A nanobody against a Eubacteriales antibiotic biosynthesis monooxygenase

The starting design was a nanobody that lay along an exposed strand of the target, an antibiotic biosynthesis monooxygenase from Eubacteriales (possibly one domain of it), and reached toward the neighbouring helices. All structures and effects on binding described here were computational predictions, not measurements.

Target sequence: MITINVLLKVKAEKEQDYLAFLDDMVQKSRQDDGCLFYDHFRNVKHHNEYIIVENWADDESVEKHNQTTHLKTFLEKIPAYLEEEIVLKISRS

Starting nanobody: QVQLVESGGGLVQAGGSLRLSCAASGRTSGIAVMGWFRQAPGKEREFVAAIGWYWGLTYYADSVKGRFTISRDNAKNTVYLQMNSLKPEDTAVYYCAAAEELRWRSFPPEYFDYWGQGTQVTVSS

Backbone model:
Amino acid sequence: MITINVLLKVKAEKEQDYLAFLDDMVQKSRQDDGCLFYDHFRNVKHHNEYIIVENWADDESVEKHNQTTHLKTFLEKIPAYLEEEIVLKISRS
Amino acid sequence: QVQLVESGGGLVQAGGSLRLSCAASGRTSGIAVMGWFRQAPGKEREFVAAIGWYWGLTYYADSVKGRFTISRDNAKNTVYLQMNSLKPEDTAVYYCAAAEELRWRSFPPEYFDYWGQGTQVTVSS
């Protein structure tokens, strides 16, 4: 199992558009082959900070996800919503 | 703990090619990015290239774009740097580095958790 945590710090003035963009990304990603978990959470103490938590069955599932249009669109558009660069953490179990 | 071991350095004439390898061992399951830095005598360590493990993203310093290619062999936990059209300015100690966090488009040395011992590349005119 592959666990991916994506940490995002969002510009306050862009937050509403960001949330709509992320809802679409989450719904599409949950349908990808080998997706075991995919959801988006907000930091209760720091309101502009978010995390995507992802669980994938294996490396092949992650590679297929990497080729999807919705991930490519996410990588292209997400910088415009953020105060800081994305931080990504990965683990295997 | 992760150990990184570089190989493939040496002496080459300008215009020539070398391929560096970096083998990762130990607790490699948490690595999100691997890459290469270089340091010439009396200079600060500078970013050369990096490869992200899961989004398939590669990154290059402007000074090496089009000449250097970073790649990965997943079966061997090994990252390669193919260096073509080498110039005397490429002379440096090349260090392999790895991090448990990928910070998109940002590669200062302090973001990397693990470092190799370095391999010398010397490009003669």
């Amino acid at each position: 199992m592959i666990t991916i945590n994506v940490l995002l710090k969002v510009k306050a003035e862009k937050e509403q558009d960001y949330l709509a963009f992320l809802d679409d990304m989450v719904q599409k990603s949950r349908q990808d082959d080998g997706c075991l978990f995919y959801d988006h959470f907000r930091n209760v103490k720091h309101h502009n900070e978010y995390i995507i938590v992802e669980n994938w069955a294996d490396d092949e599932s992650v590679e297929k996800h990497n080729q999807t249009t919705h991930l490519k669109t996410f990588l292209e558009k997400i910088p415009a919503y953020l105060e800081e660069e994305i931080v990504l953490k990965i683990s295997r179990s | 703990q992760v150990q990184l071991v570089e190989s493939g350095g040496g002496l080459v004439q300008a215009g020539g090619s070398l391929r560096l390898s970096c083998a990762a061992s130990g607790r490699t399951s948490g690595i999100a990015v691997m890459g290469w830095f270089r340091q010439a005598p009396g200079k600060e360590r500078e970013f050369v290239a990096a490869i992200g493990w899961y989004w398939g993203l590669t990154y290059y310093a402007d000074s090496v774009k089009g000449r250097f290619t970073i790649s990965r062999d997943n079966a061997k936990n090994t990252v390669y740097l193919q260096m073509n059209s080498l110039k005397p300015e490429d002379t440096a100690v090349y260090y392999c580095a790895a991090a448990e966090e990928l910070r998109w488009r940002s590669f200062p040395p302090e973001y990397f958790d693990y470092w190799g011992q370095g391999t010398q590349v010397t490009v003669s005119s």

Numbering is sequential along each chain, with no antibody scheme. In CDR3, L102 and W104 made backbone hydrogen bonds with target L88 and I86, and E101 formed a salt bridge with target K89. In CDR2, Y54 rested on target V62 and I90, and W55 on V6, L75, I86 and L88. CDR1 touched target I90 and R92.

Round 1 tested W104K, and the modelled interface deteriorated sharply. The tryptophan had lain against target L75, I78, P79, E85 and I86, whereas the lysine variant could not be placed reliably. A charged chain was probably a poor match for this largely nonpolar patch.

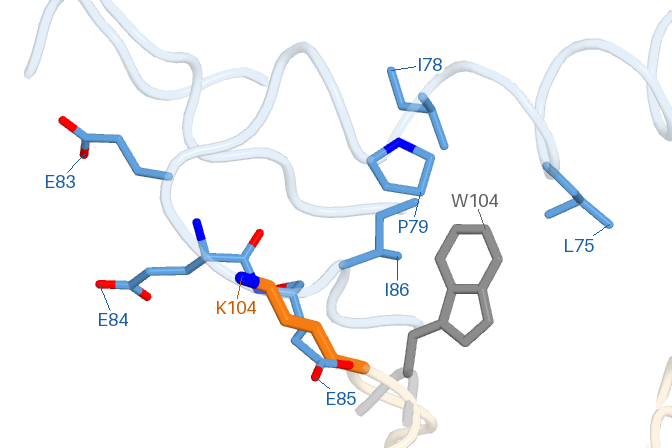
W104K laid onto the earlier pose near target L75, I78, P79 and I86, with the old side chain gray, the new one orange and target residues blue. In every panel, a dashed line is a polar contact in that particular model; only those that persist from model to model count as bonds in the text.

In round 2, G30F/W55Y/W104K/S106N was predicted to bind more weakly. Again no dependable pose emerged. W104K had done that alone, so little could be learned about the other mutations.

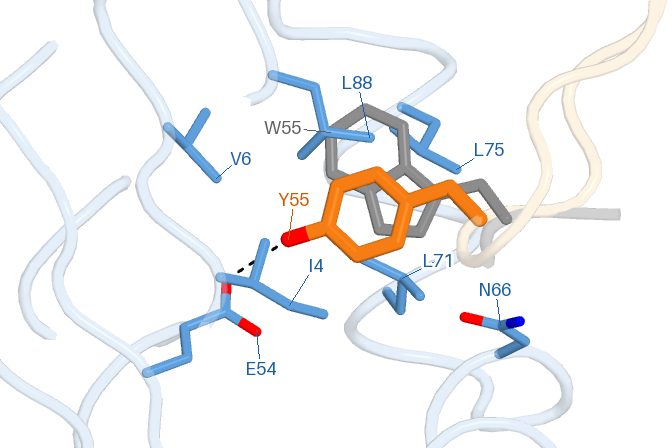
W55Y with target V6, L71, L75 and L88.

S106R, in round 3, left the modelled interface essentially unchanged. The serine had only grazed target E85, and the arginine formed a salt bridge with it. Such pairs often gain little where water competes for the charges.

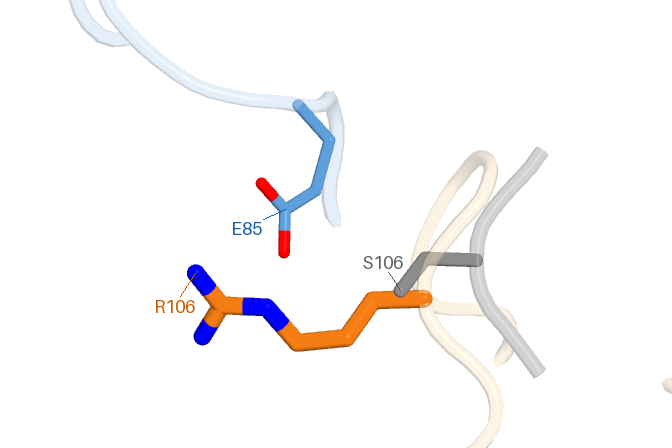
S106R with target E85.

Round 4 brought L102Y, with no real change in predicted binding. The tyrosine kept the backbone bond to target L88 and added side-chain contact there, evidently to little effect. The starting design remained the current lead.

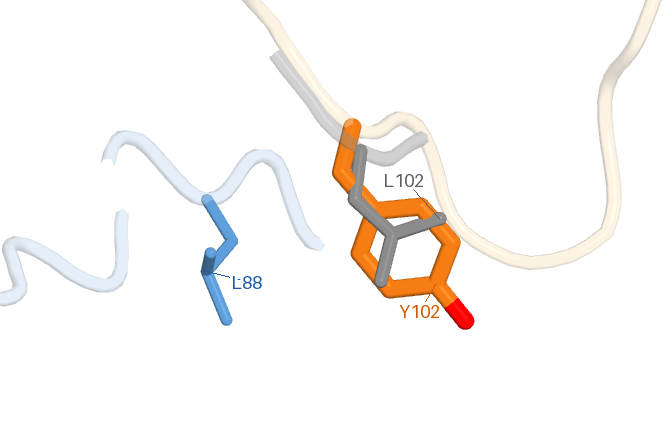
L102Y with target L88.

With E100W/L102E in round 5, the modelled interface improved, and this became the current lead. W100, like the glutamate before it, only brushed target L88, K89 and I90, while E102 kept the backbone bond and leaned on L88. Binder Y54 left target I90 and gained contacts with E54 and H65, and binder S29 gained a backbone hydrogen bond to R92. This round could not divide the credit between the mutations.

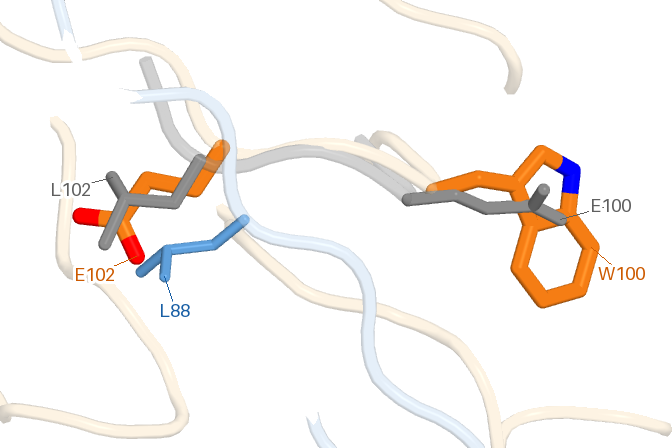
L102E and E100W with target L88.

Round 6 tried Y54F/W104Y, which was predicted to bind more weakly. Lacking a hydroxyl, F54 lost the hydrogen bonds to target E54 and H65. Y104 bonded to the backbone of target L75 but no longer reached I78. Either loss could have mattered.

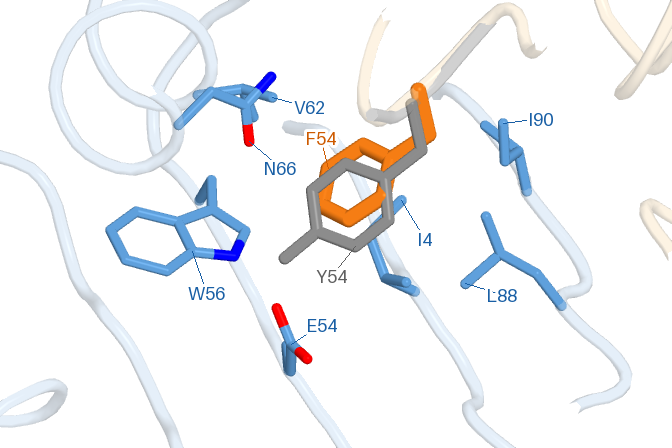
Y54F with target I4, E54, V62, L88 and I90.

P108R improved the modelled interface in round 7 and was carried forward. Neither residue at this CDR3 position touched the target consistently, and the small contact shifts elsewhere did not explain the gain. Removing the proline may have let the loop settle differently.

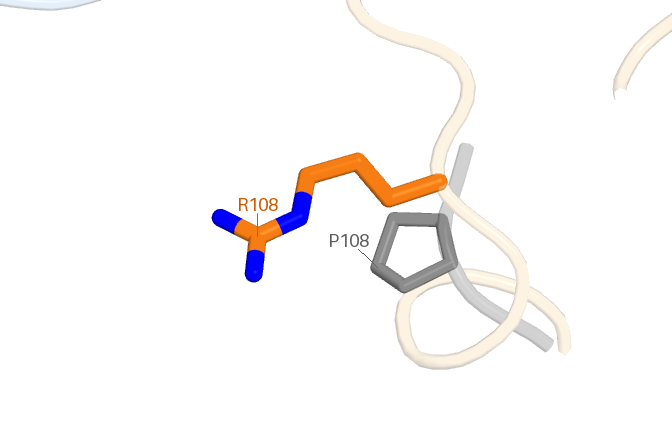
P108R, with no target residue close enough to be drawn.

In round 8, Y54K made the modelled interface deteriorate. The tyrosine had contacted target I4, E54, V62, H65, L88 and I90, but the lysine kept only the backbone hydrogen bond to N66. This suggested that the site favored a nonpolar body over a flexible, charged one.

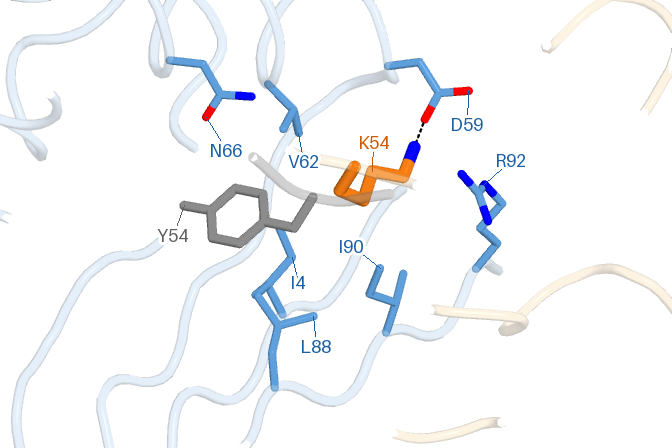
Y54K with target I4, V62, N66, L88 and I90.

Round 9 combined Y54N/E101G/R103K/W104F and was predicted to bind much more weakly. It yielded no trustworthy pose. The mutations removed the partner of target K89 and shrank both aromatic residues, but none could be singled out as the cause.

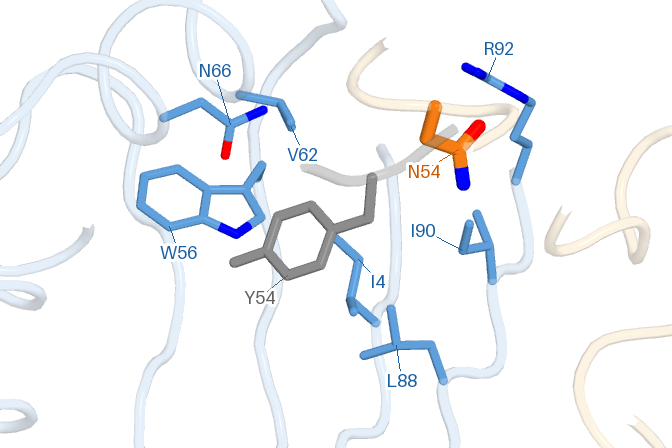
Y54N laid onto the earlier pose near target I4, V62, N66 and L88.

E102M followed in round 10, and predicted binding weakened. Methionine made the same contacts with target L88 as glutamate had, although binder Y54 lost its backbone bond to N66. The acidic group may have contributed something beyond direct contact.

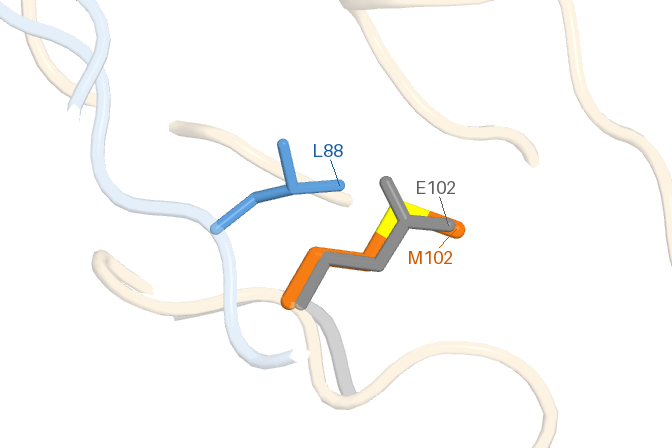
E102M with target L88.

For W100E/E102Q in round 11, the modelled interface deteriorated. Position 100 stayed on the fringe, and Q102 held both contacts with target L88, while binder W104 shifted from target I78 toward E85. The result fitted a preference for glutamate at 102, though losing W100 could also have been responsible.

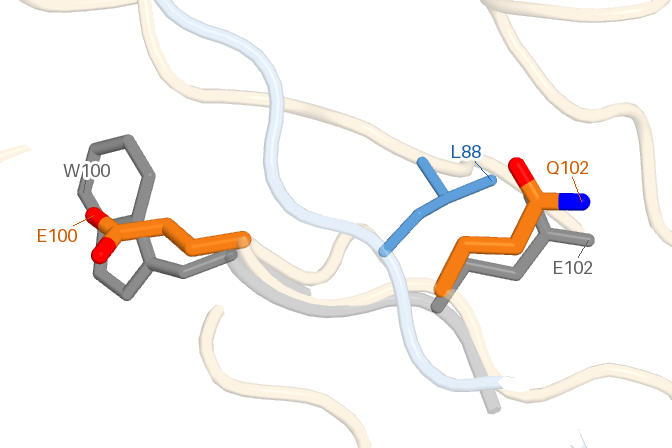
E102Q and W100E with target L88.

Round 12 tested L57V/E101W/R103Y/R105M, and predicted binding fell steeply. The variant had no reliable placement. It had lost three charged CDR3 side chains, including those lying over target V87 and K89, and their separate effects were unknown.

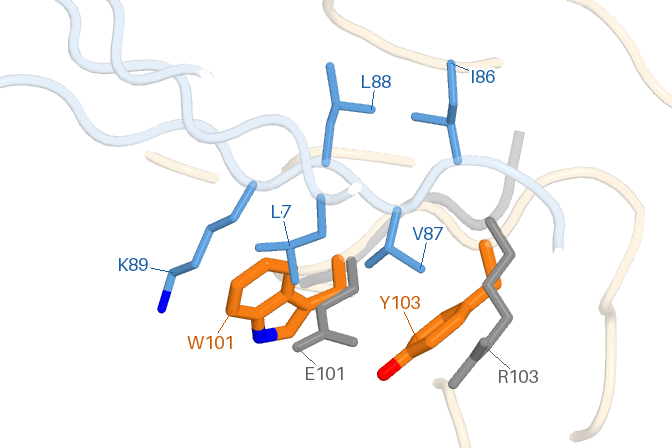
E101W and R103Y with target I86, V87, L88 and K89.

In round 13, Y54I was predicted to bind much more tightly and became the current lead. Isoleucine gave up the tyrosine's contacts with target E54, V62 and H65, but nestled against I4, L88, K89 and I90 and kept the backbone bond to N66. A compact, branched hydrophobe apparently suited this strand surface better than a ring or a lysine. Binder S29 also regained its bond to target R92, and binder R103 reached E85.

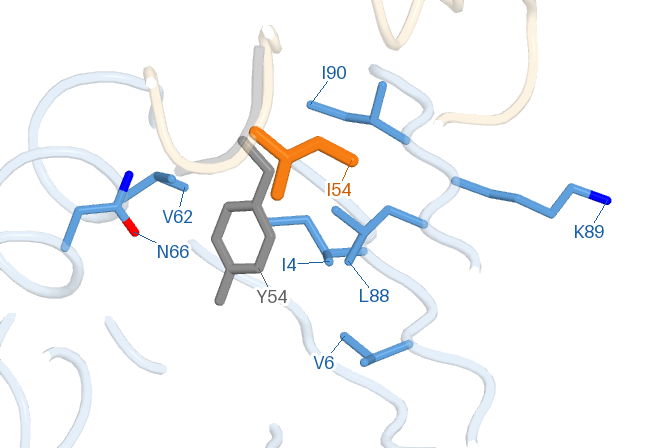
Y54I with target I4, N66, L88, K89 and I90.

With A99S in round 14, the modelled interface deteriorated. Position 99 stayed clear of the target, so the effect was presumably indirect. Binder W104 lost its backbone pairing with target I86, and binder residues 104 to 106 made backbone hydrogen bonds to E85 instead.

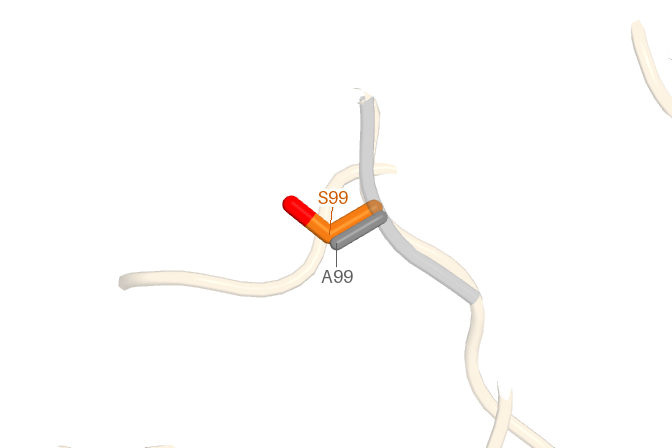
A99S, with no target residue close enough to be drawn.

W55I, in round 15, was predicted to bind far more weakly. The tryptophan had spanned target V6, F74, L75, I86 and L88, whereas isoleucine reached only L75 and L88. Binder W104 also slipped off target I78. In this setting, the smaller residue seemed to leave the hydrophobic site underfilled.

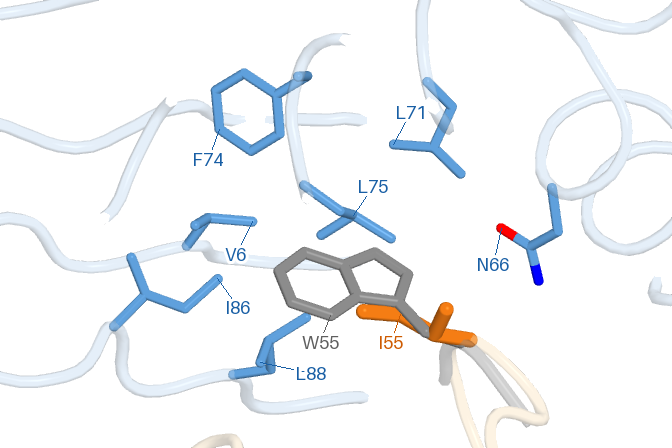
W55I with target V6, F74, L75, I86 and L88.

Round 16 tried the reversion E102L, and the modelled interface deteriorated markedly. The backbone bond to target L88 survived, but the side-chain contact went, as did those of binder I54 with K89 and binder R103 with E85. This isolated a benefit of glutamate at 102, perhaps in organizing the loop, since it formed no salt bridge with the target.

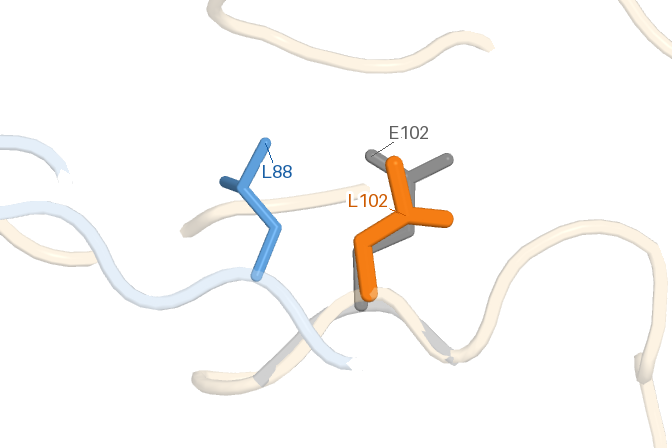
E102L with target L88.

In round 17, V33A/W55I/A99S/W104L improved the modelled interface and became the current lead. Positions 33 and 99 stayed off the target, and I55 again reached only L75 and L88. L104 kept contact with target I86 but let go of L75, I78 and P79. The backbone of binder residues 104 to 106 and the S106 hydroxyl all hydrogen-bonded to target E85.

W55I and A99S had each been unfavorable alone, so their effects evidently depended on context. The smaller side chains may together have let CDR3 settle around target E85, but no single mutation could be credited.

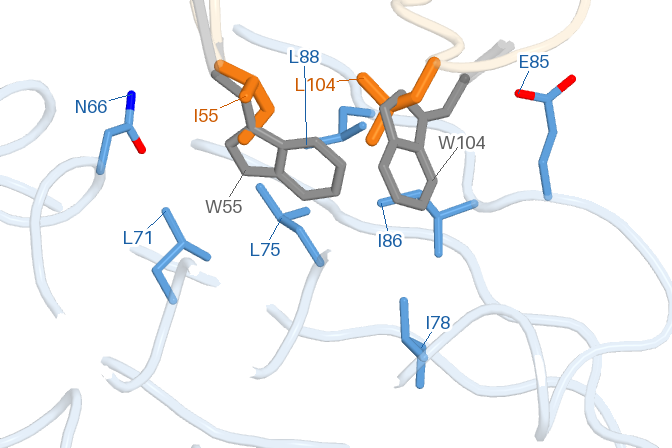
W55I and W104L with target L71, L75, E85, I86 and L88.

Round 18 brought I55Y/R103N, which was predicted to bind much more weakly. Y55 added contact with target L71, but N103 only skimmed E85 and V87, where the arginine had rested. The loop's backbone bonds to target E85 disappeared, and either mutation could have displaced it.

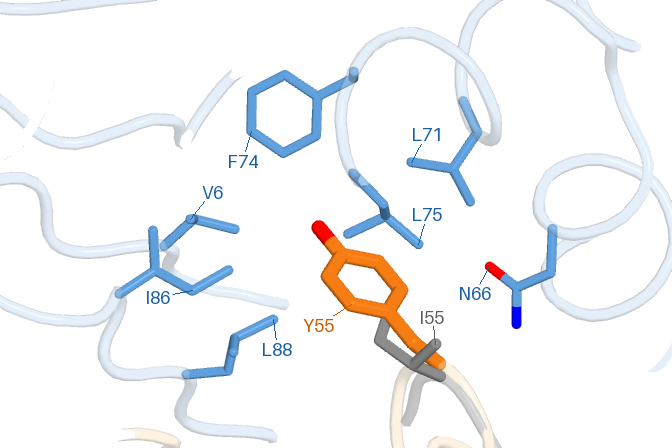
I55Y with target L71, L75 and L88.

R103F, in round 19, made the modelled interface deteriorate greatly. Phenylalanine still lay against target E85 and V87, and the only contact lost was the side-chain hydrogen bond from binder S106 to E85. Arginine's positive charge may have suited this acidic spot, although no salt bridge was seen.

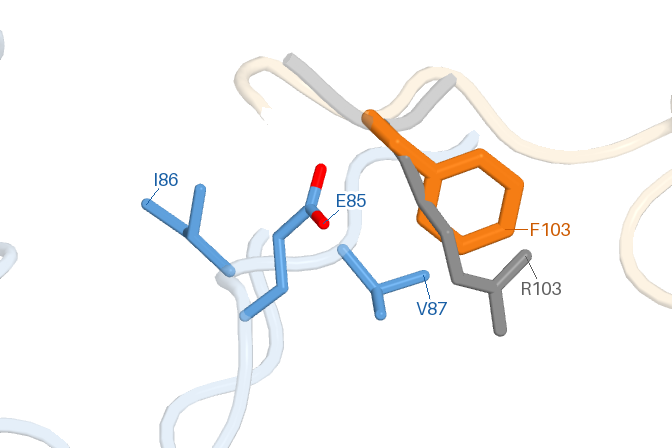
R103F with target E85, I86 and V87.

The best design overall was that of round 17, carrying V33A/Y54I/W55I/A99S/E100W/L102E/W104L/P108R. It had a confidently modelled interface and was predicted to bind much more tightly than the starting design.

Final nanobody: QVQLVESGGGLVQAGGSLRLSCAASGRTSGIAAMGWFRQAPGKEREFVAAIGWIIGLTYYADSVKGRFTISRDNAKNTVYLQMNSLKPEDTAVYYCAASWEERLRSFRPEYFDYWGQGTQVTVSS

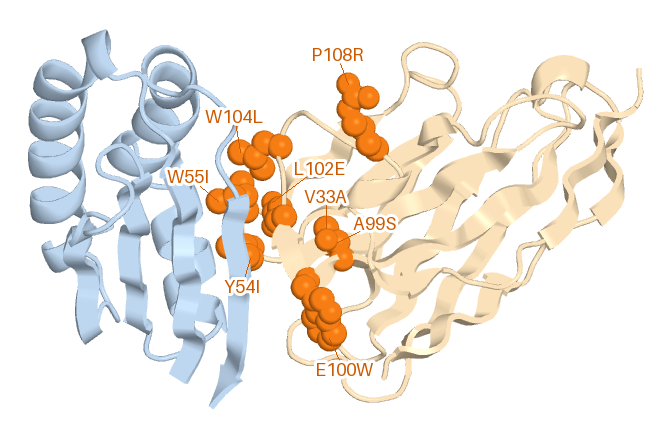
The final complex, with the target pale blue, the binder pale orange and side chains that differ from the start as orange spheres.

The predictions favored a binder that followed the target from E85 to I90, pairing its backbone with L88 and surrounding E85 with hydrogen bonds. Binder position 54 did best with isoleucine against target I4, L88 and I90. Positions 55 and 104 favored hydrophobic side chains, either both tryptophans or, alongside A33 and S99, isoleucine and leucine. Glutamate was preferred at 102, and arginine at 103 and 108. E101 kept its salt bridge with target K89 in every lead, though it was never changed alone.

The predictions argued against lysine at 54 or 104, leucine or methionine in place of E102, phenylalanine at 103, and making W55I or A99S in isolation. An added salt bridge or extra contact did not by itself improve predicted binding.